# Swapping antibody side chains against a redoxin domain-containing protein

Target, a redoxin domain-containing protein from Hyphomicrobiales: MAPDQRHDVHANAEQQAGDHRGKRGASLTAFAGKPVVVSLWASGCPSCRREMPMMAEAAAAPKDVTYLFVDQGERRAAIEAYLASQNLMLPNLLLDSRQDVARHYAMPGLPGTLSIGADGKLRSTHVGEISREALAAAISRLVAE

Starting antibody Fv, numbered sequentially along its heavy chain (HC) and light chain (LC): VH: EVQLVESGGGLIQPGGSLRLSCVVSGFSVGAYMMSWIRQAPGKGLEWVSVILSRGRIEYADSVKGRFTISRDSSQNTLYLQMNSLRAEDTAVYYCARGHFKIDAWGQGTLVTVSS VL: DIQMTQSPSPLSASVGDRVTITCQASQDISKNLNWYQQKPGKAPKLLIHDASTLQAGVPSRFSGSGSGTDFTFTISSLQPEDIATYYCQQGYTVHVTFGGGTKVEIK

In silico complex, binder last:
């Protein structure tokens, strides 16, 4: 197959999420200085797919918050196929093939939303599909600090 | 309601420059892959440029080096800077949401390059 | 670039007729083939994506099939409002390409 195929151009979900303590690559501490919202998701998860357009819209808006989209347990091909099918762009798309981030924060399932302060410390978690209103409220609390 | 509204077209001499704008509503320009597609009078559709994931930008060979695609998320606007225009660039230029599959189109803005 | 060849062009048919348009890709594109309708003076509209999947809100008289290099678009019973030019488009490579279009007219 020729280079520049549909799935190849969604490249670079290769950067694996690590523990937030500055591990090489996409450590959460590399985003310190602003509050962080972490979306734990997978393209094979129906409820994740339902919230993803809203999450992509939120992440695209001008804001004082950094979004990370940390894919749980999937290969690049699956993620790229999903994003291409939906024409979606997700900033800071990270792979967590071993599900280390979900395990570290004791997230019981997908989707999950982590609210992390500018100091890198966890402020809150939301388990399951998050509404636009709940996300907005979480962001407001993070920004007000 | 998804809308894409192009502007900035007009009559220009060969070698001139134009900047096209596309203001989108009903979605964030930064949340989707965005494209420019053109259609010469009486002719078919031709892809011009795209912004793909993670900021990768691609151009059709016929415009590479002369055209620049960009976007401004705060203004919810996609741009096409067109330099060194040629007669063969004469077309209606469509702003489009998506690339491999285009699921929303603007109504287009006409660019005419003529002496 | 992948060349997309459409036929027939143009096409005339009567209201109620079954209309078939074909699209051939110069190489295997799997099911990465979309169909657009462009009415006179209007922007194109996506009807079918990934060879056979109908966009929401598109009437069921429109359908698509095929895989690899040969694709078919069908209007099961042509209606007056279906006067348009229909384009296929491959979404397999970054340099997406369109067929030349098929103008459908009513006799």

All structures and binding outcomes here are computed predictions, and none has been measured in the laboratory.

## Step 1: HC S28N and HC Y32F

These two swaps presumably make the binder inferior to the running best, the starting design. In CDR-H1, HC S28 hydrogen-bonds to target E57, including through its backbone, while HC Y32 rests against target N87 and L88. Both swaps remove a hydroxyl, but the variant cannot be placed reliably on the target, so its contacts are unknown. Neither swap is kept.

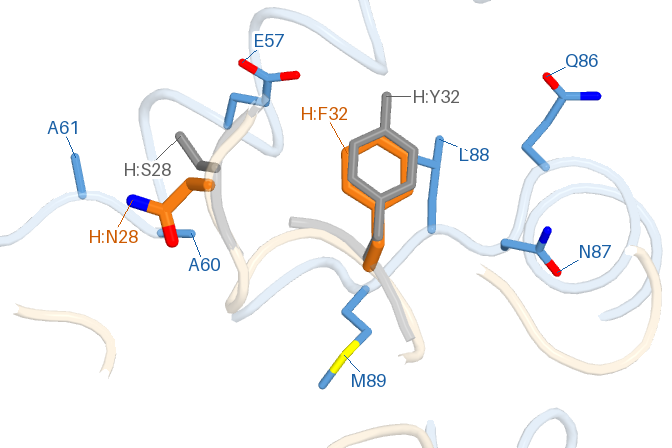
HC S28N and Y32F near target E57, N87 and L88, with old side chains gray, new ones orange and target residues blue. Throughout, dashed lines are the polar contacts of just the one model drawn; only those that persist from model to model count as bonds in the text.

## Step 2: HC F27Y and HC F100L

Bearing these swaps, the binder is predicted to bind more strongly. HC 27 in CDR-H1 only grazes target E57 with either ring. In CDR-H3, HC F100 lies against target R6, whereas L100 meets target A84 as the binding pose shifts. Leucine against alanine is a reasonable nonpolar match, though the gain cannot yet be assigned to either swap. Both carry forward.

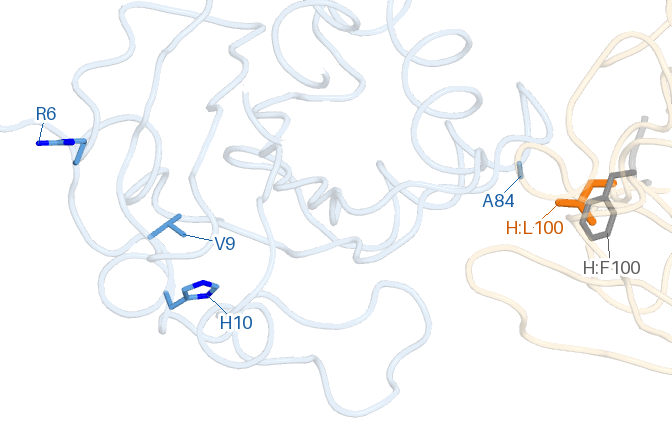
HC F100L with target R6, V9, H10 and A84.

## Step 3: HC M33L

Set against the running best, this variant is indistinguishable in predicted binding. Both residues at this CDR-H1 position lie against target N87 and form a backbone-to-backbone hydrogen bond with it. Leucine also touches target M89, to no evident benefit. The main-chain bond may be what matters most, and either side chain permits it. Methionine stays.

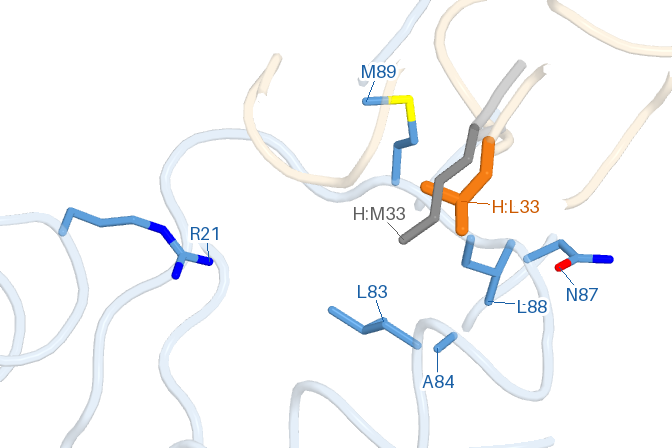
HC M33L beside target A84, N87 and M89.

## Step 4: HC Y32W

One would expect this variant to bind more tightly than the running best. Tryptophan retains tyrosine's contacts with target N87 and L88, reaches target P53, and adds a hydrogen bond to target E57. The indole probably suits this spot because it pairs a broad face for proline and leucine with an NH that can donate to glutamate. HC W32 is kept.

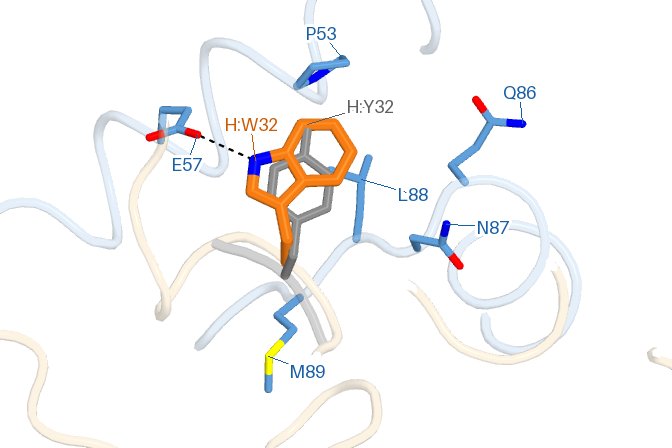
HC Y32W among target P53, E57, N87 and L88.

## Step 5: LC T93N

Once this swap is made, the predicted interaction remains about as it was. Neither threonine nor asparagine at this CDR-L3 position makes lasting contact with the target, so exchanging these small polar residues probably has little to act on. Threonine stays.

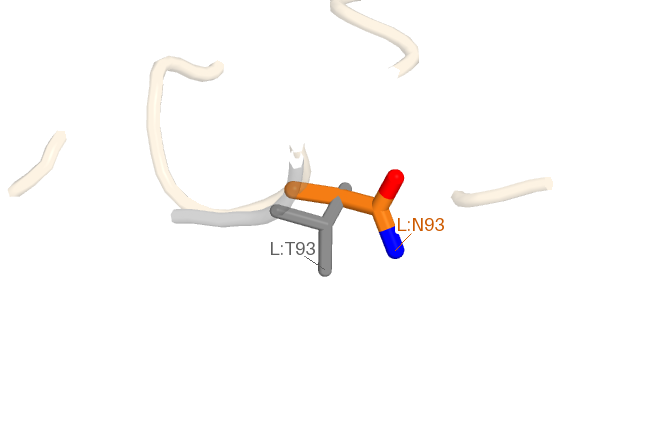
LC T93N, with no target residue close enough to draw.

## Step 6: HC A31V and HC R54T

As far as predicted binding goes, this pair is highly detrimental. In CDR-H1, HC V31 preserves alanine's contacts with target A56 and E57 and its backbone bond to target M89. In CDR-H2, HC R54 has a salt bridge to target E80 and leans on target L93, but the short, uncharged threonine only brushes target Q16. HC M33 also loses touch with target A84.

Crowding by valine, the lost salt bridge, or both could be responsible. Both swaps are dropped.

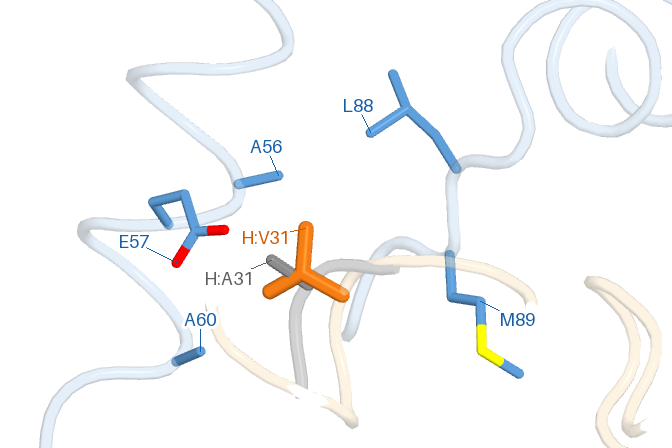
HC A31V next to target A56, E57 and M89.

## Step 7: HC G55T

This swap presumably makes the binder superior to the running best. HC G55 in CDR-H2 skims target M89, and threonine has no persistent target contact at all. Elsewhere, HC M33 gains contact with target M89 and HC R54 with target P91, while framework residue HC R71 lets go of target M89.

The benefit therefore looks indirect: threonine restricts a backbone more than glycine does and may settle the loop differently. HC T55 carries forward.

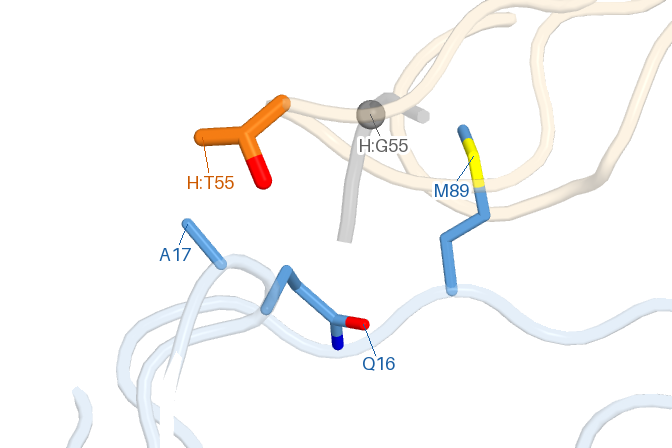
HC G55T with target Q16, A17 and M89.

## Step 8: LC T93N

Bearing this swap, the updated binder is predicted to bind with essentially unchanged strength. As in step 5, neither side chain steadily engages the target, so the CDR-H2 change does not seem to have brought this position into play. The running best stands.

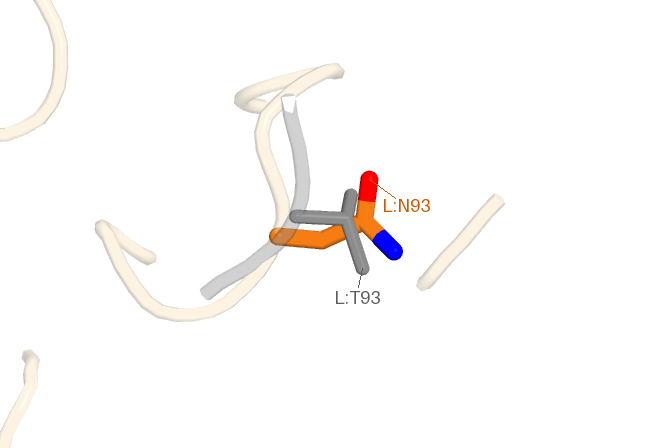
LC T93N, with no target residue within drawing range.

## Step 9: HC R97Q

Set against the running best, this variant proves inferior in predicted binding. HC R97, at the base of CDR-H3, only just reaches target N87, and glutamine makes no stable contact. So faint a contact hardly explains the decline. Arginine here often supports the shape of CDR-H3, which is one possible reason. It is retained.

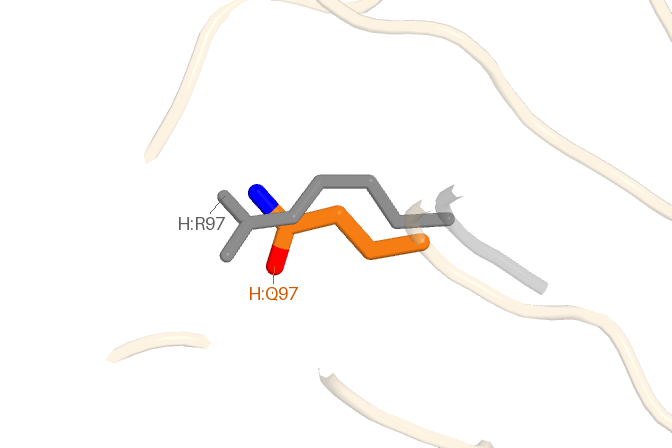
HC R97Q, with no target residue near enough to show.

## Step 10: HC Y27F

One would expect this reversion to bind about as tightly as the running best. Either ring just grazes target E57, and although HC M33 and HC I51 lose contact with target M89, no clear cost follows. The hydroxyl seems dispensable, which suggests that HC F100L drove step 2, although the background has since changed. Tyrosine stays.

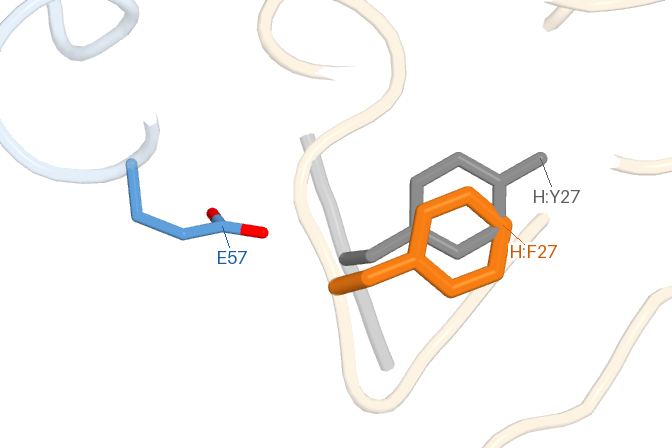
HC Y27F near target E57.

## Step 11: HC M33L and HC K101E

Once these swaps are made, the predicted interaction is severely undermined. In the running best, HC M33 touches target A84, N87 and M89, and both it and HC K101 in CDR-H3 form backbone hydrogen bonds with target N87. The variant yields no trustworthy pose to compare.

Since HC M33L alone was tolerated in step 3, suspicion falls on the charge reversal, which might disturb the loop near the acidic HC D103. That swap is not tested alone, however. Both are discarded.

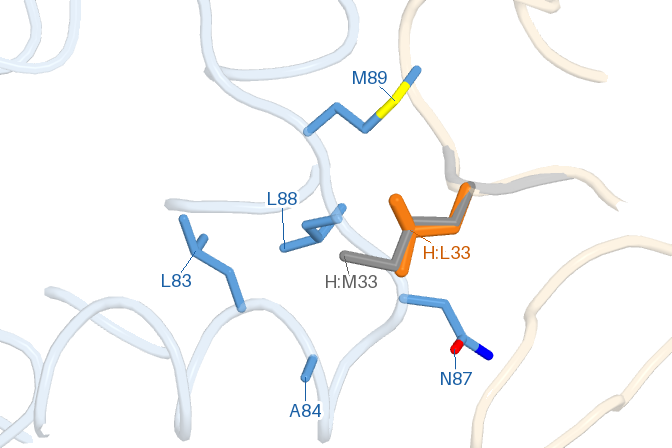
HC M33L near target A84, N87 and M89, with the variant laid onto the earlier design's pose.

## Step 12: HC A31I

For predicted binding, this swap is strongly detrimental. Like alanine, isoleucine sits against target A56 and E57 and keeps the backbone bond to target M89, but HC D103 loses its hydrogen bond to target N87.

With the main chain held so close to the target, a branched side chain may not fit without straining other contacts. That reading would also fit the valine in step 6. Alanine stays.

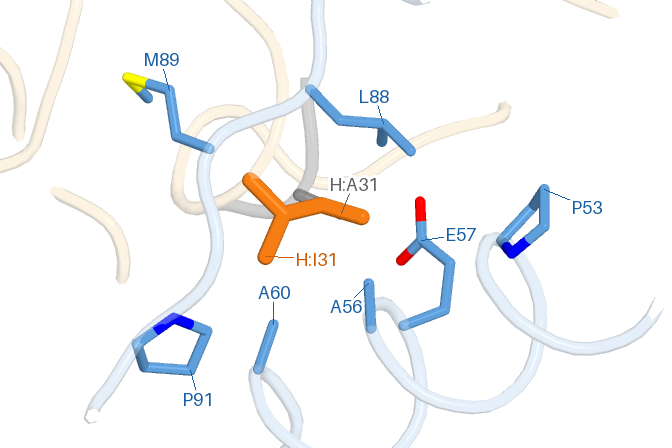
HC A31I among target A56, E57, L88 and M89.

## Step 13: HC W32L

This swap presumably makes the binder far inferior to the running best. Leucine touches only target L88, giving up tryptophan's contacts with target P53 and N87 and its hydrogen bond to target E57. The pose moves, HC M33 leaves target M89, and HC D103 no longer bonds to target N87. Hydrophobicity alone appears insufficient without the ring's reach and polar group. Tryptophan is retained.

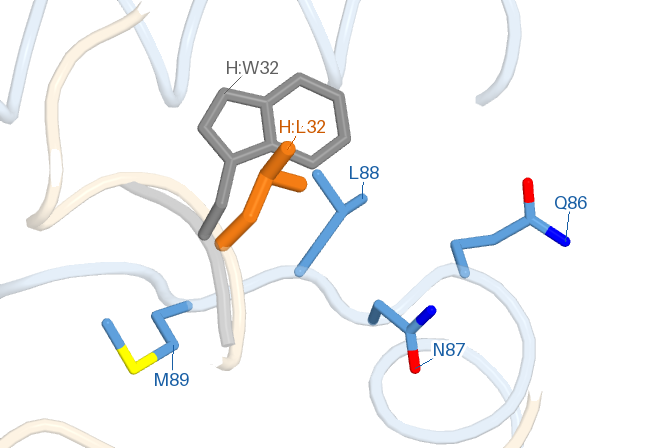
HC W32L by target N87, L88 and M89, with the old binder laid onto the new pose.

## Step 14: HC W32Y and HC R54P

Bearing both swaps, the binder is predicted to bind with about the same strength. HC Y32 holds target N87 and L88 but loses target P53 and E57. HC R54 rests on target P91, whereas proline spreads its contact across target M89, L90 and P91. HC M33 parts from target A84, and HC H99 loses a backbone bond to target N87.

Given step 4, proline's nonpolar packing may offset the loss of tryptophan, though proline is not tested alone. Neither swap is adopted.

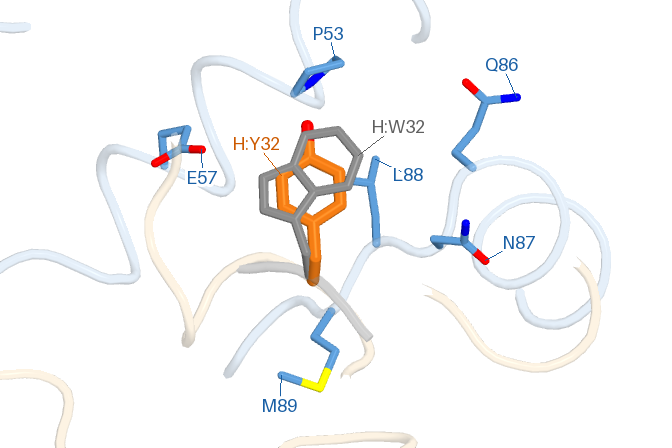
HC W32Y amid target P53, E57, N87 and L88.

## Step 15: HC D103P

Set against the running best, this variant is inferior in predicted binding. HC D103 in CDR-H3 hydrogen-bonds to target N87, which proline hardly reaches. Proline has no carboxylate to accept a bond from the asparagine amide, and it constrains the backbone; either could account for the loss. Aspartate stays.

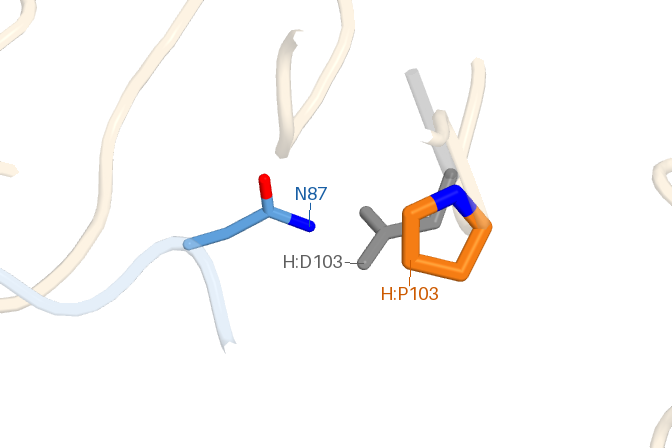
HC D103P beside target N87.

## What this target wants

The best design overall comes from step 7 and carries HC F27Y, Y32W, G55T and F100L. Its interface is modelled with confidence, and its predicted binding is far better than the starting design's.

Final sequence: VH: EVQLVESGGGLIQPGGSLRLSCVVSGYSVGAWMMSWIRQAPGKGLEWVSVILSRTRIEYADSVKGRFTISRDSSQNTLYLQMNSLRAEDTAVYYCARGHLKIDAWGQGTLVTVSS VL: DIQMTQSPSPLSASVGDRVTITCQASQDISKNLNWYQQKPGKAPKLLIHDASTLQAGVPSRFSGSGSGTDFTFTISSLQPEDIATYYCQQGYTVHVTFGGGTKVEIK

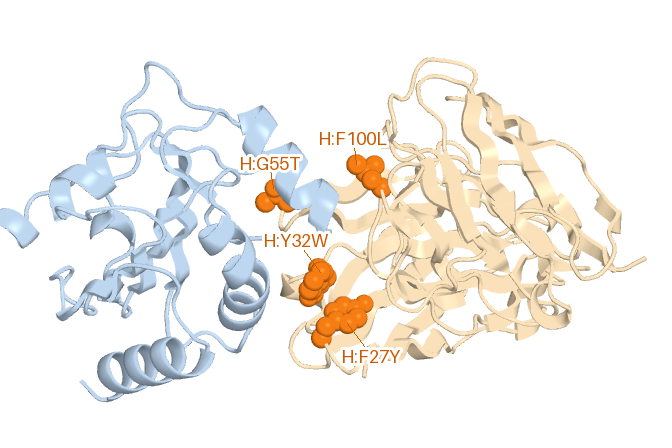
The final complex, with the target pale blue, the binder pale orange and side chains that differ from the start as orange spheres.

The predictions favor a heavy-chain grip on the target's N87–P91 loop and the neighboring helix bearing P53, A56 and E57. Target N87 is the hub, making backbone hydrogen bonds with HC M33, H99 and K101 and a further bond with HC D103. HC A31 pairs with the backbone of target M89, and HC S28 bonds to target E57.

They favor a small alanine at HC 31 and a large aromatic, preferably tryptophan, at HC 32. HC 33 accepts methionine or leucine, and HC 27 tyrosine or phenylalanine. Threonine is preferred over glycine at HC 55, and leucine probably over phenylalanine at HC 100, though neither is a main contact in the final model. HC I51 and R54 cover target M89 and P91, and proline may also serve at HC 54.

They argue against branched bulk at HC 31, leucine at HC 32, glutamine for HC R97 and proline for HC D103. HC S28N, Y32F, R54T and K101E call for caution, though each fares poorly only as part of a pair.